# Shaping a nanobody against a RelE/ParE family toxin

The target is a RelE/ParE family toxin from a type II toxin-antitoxin system in Bacillota, possibly one domain of the full protein.

Toxin sequence: MKSKSSKDARIQYNQILFYIDLLAKNGTNLPVNITKHLEEDIWELRPGNNRVFYFYYDESQYVLLHHFRKKSQKTPNREIARAKAERDDYIRQKEAEQ

Starting nanobody: QVQLVESGGGLVQAGGSLRLSCVVSGSDLDDIGIGWYRQAPGKQRELVAAIFPDGKTAYVDSVKGRFTISKDNAKKTVYLQMNSLKPEDTADYFCNLRPEDYGGTSVWGQGTQVTVSS

Backbone model:
């Protein structure tokens, strides 16, 4: 009874991993249906119905923040605000480590 | 152990067509992401086309409408149909997939050279 649900979950998981791999290999020079700039230095990956927020840290690495499953065409402002807070926390943590 | 072998490259006149093949051993193609990349001499390797795990495709703008990525799961083969070829399409072409199961790195083939003469 779970075979369709388990397959959908596996596809979504593989989808997220493939998008992360595309980002790692190509940077942000990818079609807009794969990744899109949002605000400031916050970007999103667009795997299926999911959105994964990220930013480019220290000219060296992409940092994944959080993801959510979209319910509408527009990314909610609250998710963008959360992503900005997570980016700020990441940067403060890294600065405290050095 | 996953291996990829590209073929179908060659010398072709501008405006011509080629079909590249990528034969995969050691993995099936179900529900995984697959890409074609290219690299011209002295340049970075760049994405050309992808099949996503959900079966949808994407193309970079420079090849949209001219190239078609497809696969045959039963033959474990990925294809790139290249039409209306231009000199700027000259490059080594590589297929790439991420192995099933967590923890694997991407796998590349040896590449196949495409040369488009004016």

The site is a helical stretch from toxin K7 to N26, plus loop residues L30, P31, N33 and I34. Hydrophobic residues such as F18 and L22 lie between the charges of K7 and R10 at one end and D21 and K25 at the other.

Every structure and binding effect here is predicted by computation, not measured. Numbering runs sequentially along each chain, without an antibody scheme, and residues are the nanobody's unless assigned to the toxin. Each candidate is made from and compared with the template, the best design so far.

## 1. A50E and A58S

In CDR2, A50 packs against toxin F18, and A58 grazes toxin N33 and I34. Predicted binding is greatly reduced, so the template stays. No reliable pose emerges. Burying a carboxylate against an aromatic ring would be costly, which makes glutamate the likelier cause.

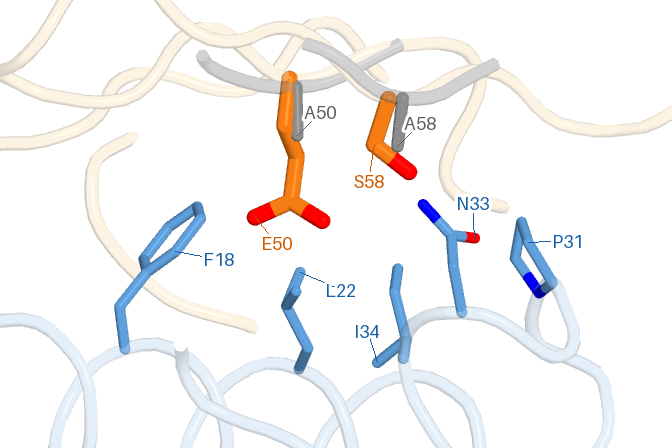
A50E and A58S are overlaid on the template's pose near toxin F18, N33 and I34, with old side chains gray, new ones orange and toxin residues blue. Only one of the repeated predictions is pictured each time, with dashes for its possible hydrogen bonds; the discussion ignores those that don't recur across predictions.

## 2. P53L and D54H

CDR2's P53 rests on toxin N14, Q15 and F18, while D54 hydrogen-bonds to that glutamine. The candidate is predicted to bind far more weakly and is dropped. Its placement is uncertain, but two bulkier residues may crowd a turn lying close to the helix.

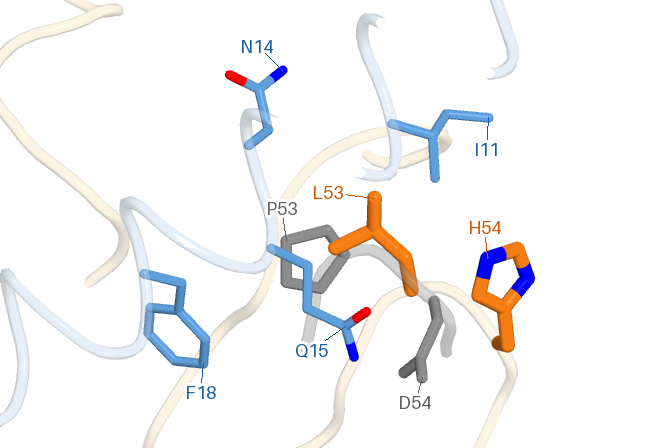
P53L and D54H appear with toxin I11, N14, Q15 and F18.

## 3. F52K and P53Q

F52 covers toxin F18, Y19, L22 and I34, with P53 beside it on the helix. Predicted affinity decreases sharply, and neither swap is kept. The model settles on no clear pose. Long polar side chains probably suit this hydrophobic patch poorly.

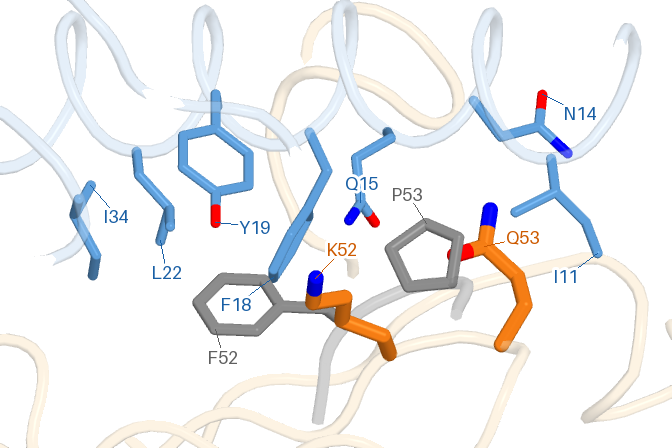
F52K and P53Q are superposed on the template's pose beside toxin Q15, F18, Y19 and L22.

## 4. I34K and Y102N

The nanobody's I34, in CDR1, only brushes toxin F18, and CDR3's Y102 has no stable partner. Predicted binding is essentially unchanged, and the template stands. K34 and N102 remain as uninvolved as their predecessors, which likely explains the tolerance.

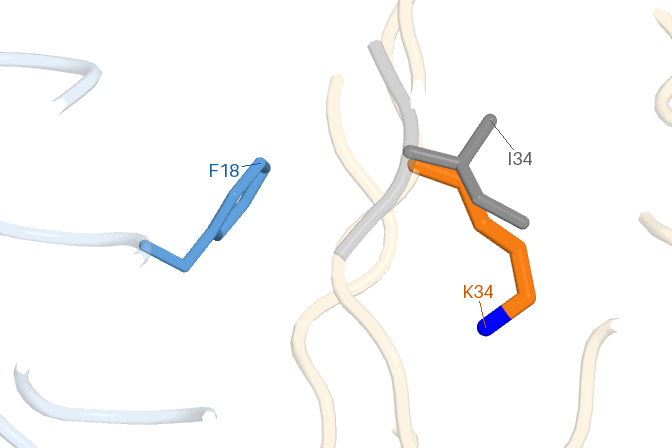
I34K is shown with toxin F18.

## 5. G33I and F52Y

G33 in CDR1 lightly touches toxin F18, and F52 lies across the hydrophobic patch around it. The pair is predicted to be strongly deleterious and is discarded. With no trustworthy pose, either explanation is possible: isoleucine may not fit where glycine sat, or tyrosine's hydroxyl may lack room and a partner.

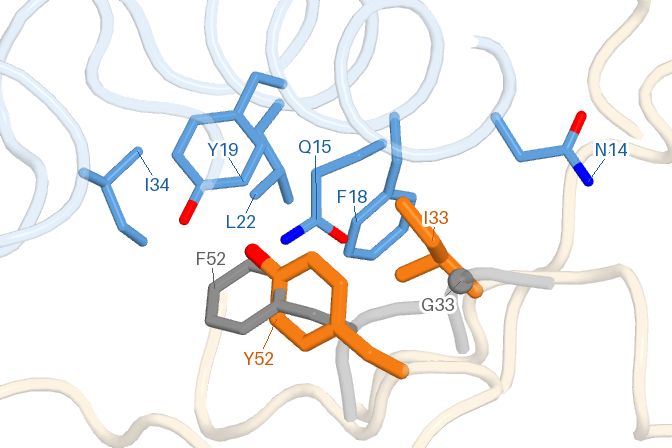
F52Y and G33I are laid onto the template's pose near toxin F18, Y19, L22 and I34.

## 6. G33I and N96E

The same swap at G33, beside toxin F18, now accompanies one at CDR3's N96, which skims toxin D21 and K25. This is predicted to weaken binding, so the template holds. Again the pose is unresolved. The recurrence casts suspicion on isoleucine, though glutamate could also be repelled by toxin D21.

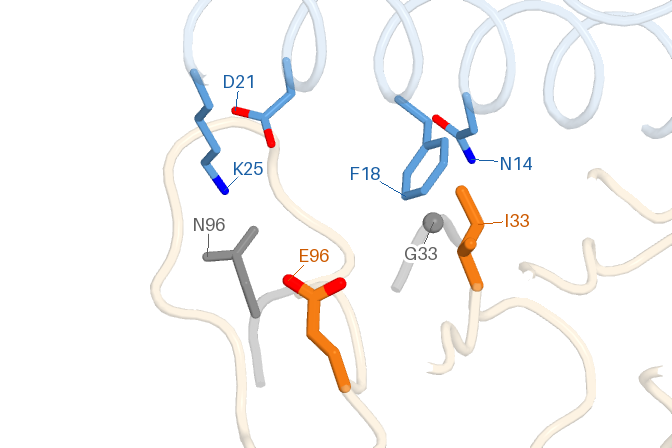
G33I and N96E are drawn with toxin N14, F18, D21 and K25.

## 7. I51V and D54S

Within CDR2, I51 has marginal contact with toxin F18, and D54 packs and hydrogen-bonds against toxin Q15. Predicted affinity decreases, and the candidate is set aside. Yet V51 behaves like isoleucine, S54 still hydrogen-bonds to toxin Q15, and Y102 gains packing on toxin L17. The contacts offer no clear explanation.

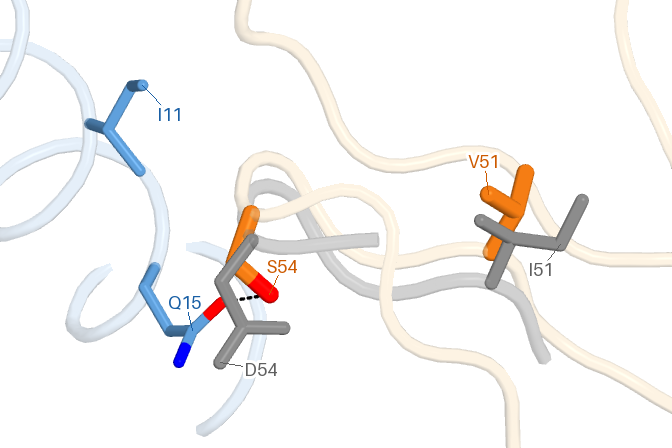
D54S and I51V are shown with toxin I11 and Q15.

## 8. I34R and A50I

The nanobody's I34 is at the fringe of toxin F18, whereas A50 sits directly against it. The candidate is predicted to bind much more weakly and goes no further. No dependable pose results. Since position 34 tolerates lysine, I suspect position 50, where even a hydrophobic replacement may be too large.

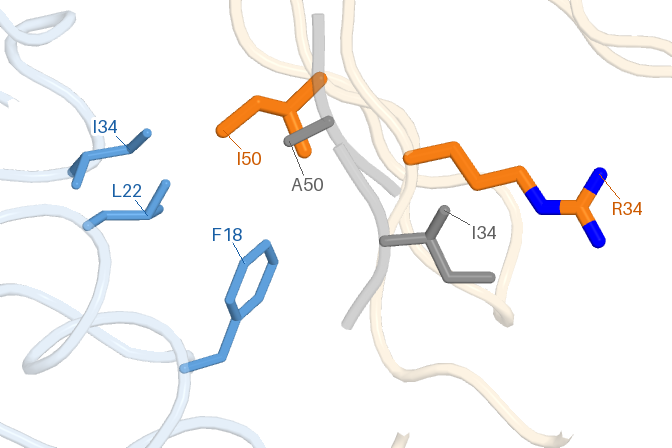
A50I and I34R appear beside toxin F18, L22 and I34.

## 9. K56S and A58S

CDR2's K56 makes no lasting contact, and A58 just reaches toxin N33 and I34. Predicted binding is improved, and both swaps enter the template. S58 now hydrogen-bonds to toxin N33, while S56 stays free. That bond is a plausible source of the gain, although removing lysine's charge could contribute. The result also points to A50E as the problem in candidate 1.

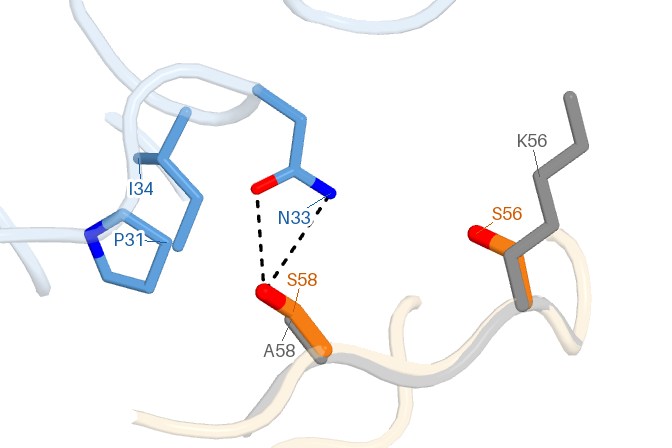
A58S and K56S are drawn with toxin P31, N33 and I34.

## 10. G33S and T57H

G33 grazes toxin F18, and CDR2's T57 grazes toxin N33. Predicted affinity decreases substantially, leaving the template in place. H57 adds little, while S33 packs on toxin F18 and makes a backbone hydrogen bond with toxin N14. Other contacts form along the helix, but D31 loses its bond to toxin N14, and framework Y37 and L47 lose theirs to toxin N26. The nanobody may be shifting to accommodate the swaps.

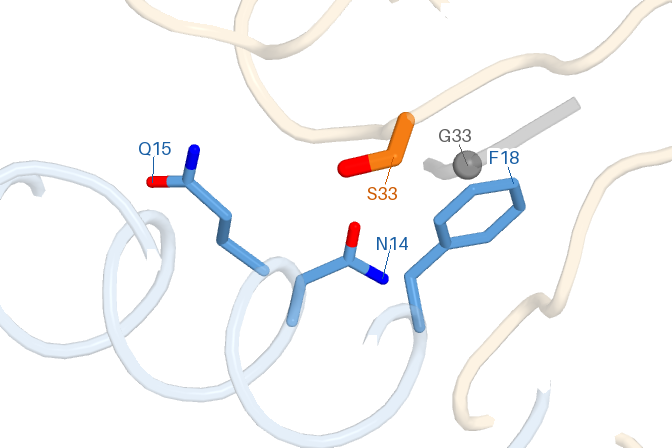
G33S is shown with toxin N14, Q15 and F18.

## 11. I34V and F52A

The nanobody's I34 has scant contact with toxin F18, while F52 spans toxin F18, Y19, L22 and I34. This candidate is predicted to bind more tightly and becomes the template. V34 remains peripheral, and A52 retains only toxin F18. However, T57 gains a backbone hydrogen bond with toxin N33, and S58 packs on toxin P31. Removing the ring may let CDR2 settle against the toxin's loop, as lysine or tyrosine would not, though valine's share is unknown.

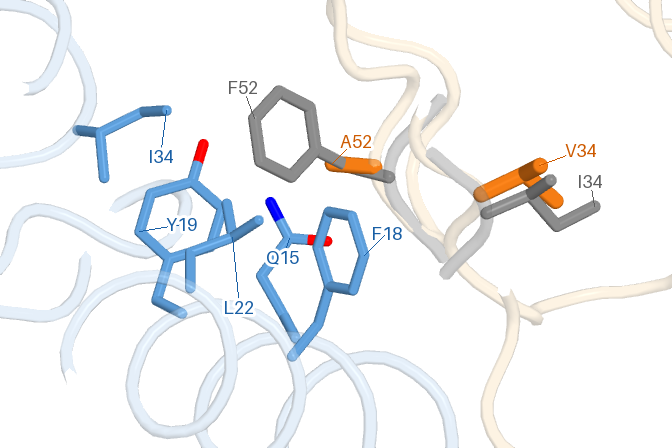
F52A and I34V appear with toxin Q15, F18, Y19, L22 and I34.

## 12. G33A and S106D

G33 borders toxin F18, and CDR3's S106 hydrogen-bonds to toxin K25. Together the swaps are predicted to be deleterious, and neither is retained. A33 packs on toxin F18, and D106 forms a salt bridge with toxin K25 but also approaches toxin D21, a like charge. D31 loses its backbone bond with toxin N14, and E100 its salt bridge with toxin R10. Repulsion, crowding at position 33, or both may outweigh the gains.

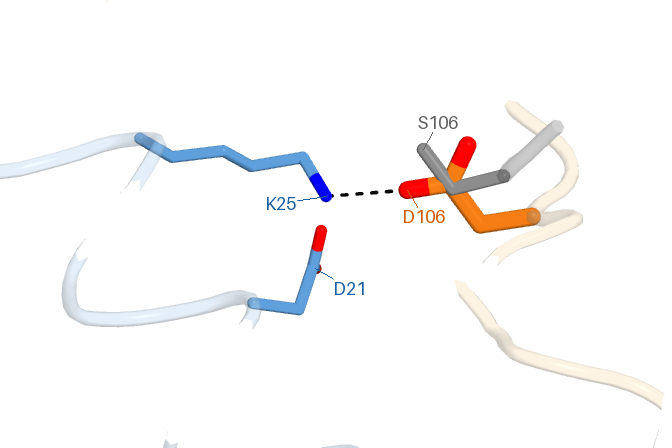
S106D is drawn with toxin D21 and K25.

## 13. D31S and R98Y

CDR1's D31 now packs on toxin R10 and I11, pairs with the arginine's charge and has a backbone bond with toxin N14. CDR3's R98 forms a salt bridge with toxin D21, close to the like charge of toxin K25. The swaps are predicted to be neutral and are not adopted. S31 hydrogen-bonds to toxin R10 and N14, and Y98 packs on toxin L17, F18 and D21. Meanwhile, E100 loses toxin R10 and nears toxin D21, and L47 loses its bond with toxin N26. New packing seems to offset lost polar contacts.

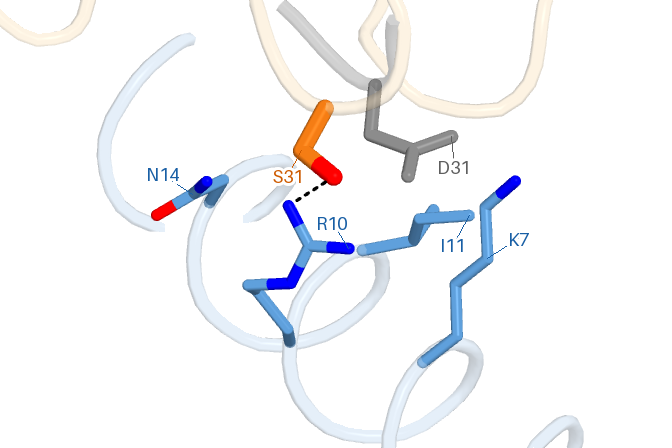
D31S is shown with toxin K7, R10, I11 and N14.

## 14. D31I and P53G

D31 engages toxin R10, I11 and N14, and P53 lies against toxin N14, Q15 and F18. Predicted affinity increases, and the template takes both swaps. I31 packs across toxin K7, R10, I11 and N14, whose side-chain carbons offer a nonpolar surface. G53 makes no steady contact and D54 releases toxin Q15, on which A52 now packs. Isoleucine's coverage and a less bulky turn may both help, but their effects cannot be separated.

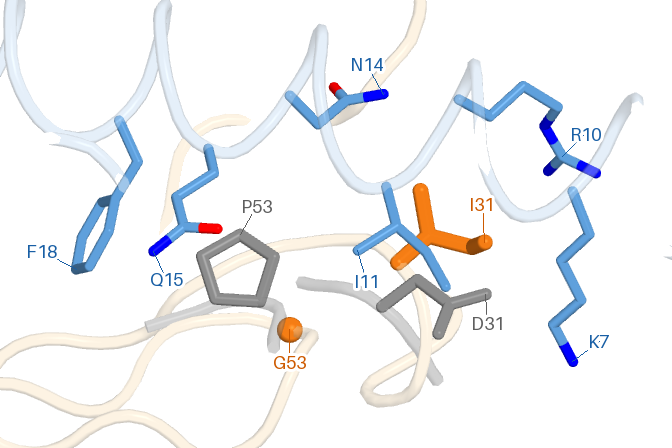
D31I and P53G appear with toxin K7, R10, I11, N14, Q15 and F18.

## 15. D30S and P99D

D30 in CDR1 forms a salt bridge with toxin K7, while CDR3's P99 has no regular partner. Predicted binding is about the same, so the template is kept. S30 hydrogen-bonds to toxin K7, D99 stays unengaged, and Y37 loses its packing on toxin K25. A neutral polar partner appears sufficient for toxin K7.

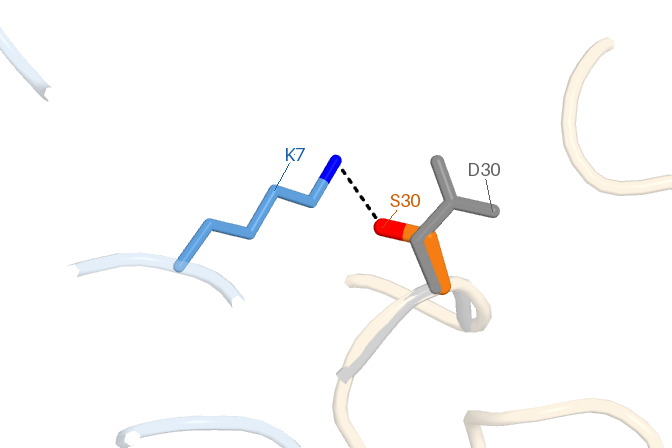
D30S is drawn with toxin K7.

## 16. G33R and E100Q

G33 sits next to toxin F18, and CDR3's E100 has a salt bridge with toxin R10 and a hydrogen bond to toxin N14. The pair is predicted to weaken binding severely and is rejected. No credible pose remains. Arginine probably overfills the space at position 33, and glutamine cannot supply the salt bridge.

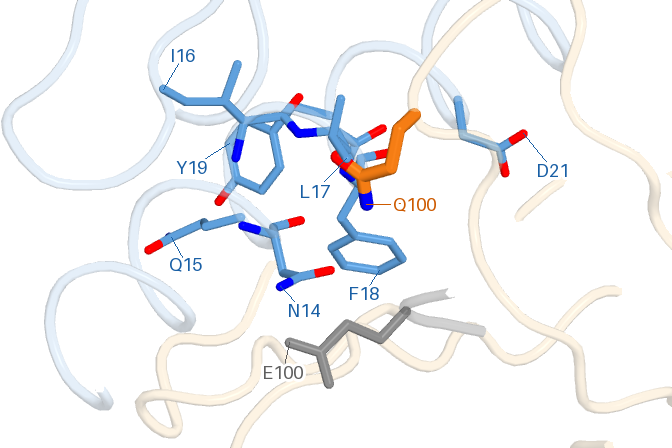
E100Q is overlaid on the template's pose with toxin N14, L17, F18 and D21.

## What this toxin wants from a binder

The best design is candidate 14, carrying D31I, I34V, F52A, P53G, K56S and A58S. It is predicted to bind far more tightly than the starting nanobody, with a confidently modelled interface.

Final nanobody: QVQLVESGGGLVQAGGSLRLSCVVSGSDLDIIGVGWYRQAPGKQRELVAAIAGDGSTSYVDSVKGRFTISKDNAKKTVYLQMNSLKPEDTADYFCNLRPEDYGGTSVWGQGTQVTVSS

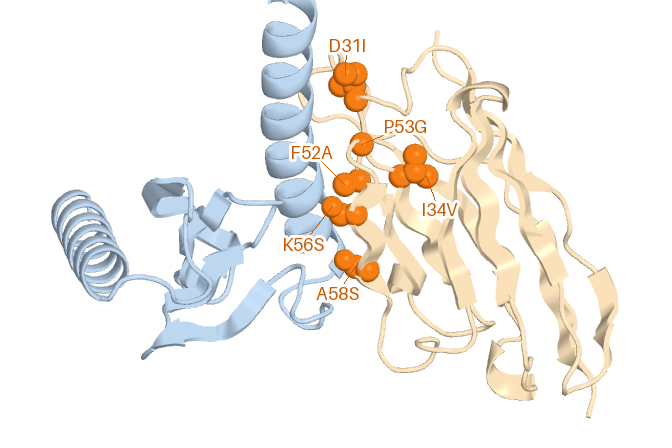
The whole final complex has the toxin in pale blue, the nanobody in pale orange and side chains that differ from the start as orange spheres.

The predictions favor small residues around toxin F18 and Q15: G33, A50, A52 and G53. Every candidate that enlarges one of these positions fares worse, although always with a second swap present.

Toward the helix's start, they favor hydrophobic I31 across toxin K7, R10, I11 and N14, a polar partner for toxin K7 at position 30, and acidic E100 facing toxin R10 and N14. At the toxin's loop, T57 and the small hydroxyl-bearing S58 hydrogen-bond to toxin N33, and S58 packs on toxin P31 and I34.

The framework holds the helix's far end in the model, with Y37 and W108 on toxin K25, L47 on toxin L22, and Y37 and L47 bonded to toxin N26, though none of these is varied. R98 rests on toxin D21, and neutral S106 hydrogen-bonds to toxin K25. The predictions argue against adding acids near toxin D21 and, most consistently, against adding bulk around toxin F18.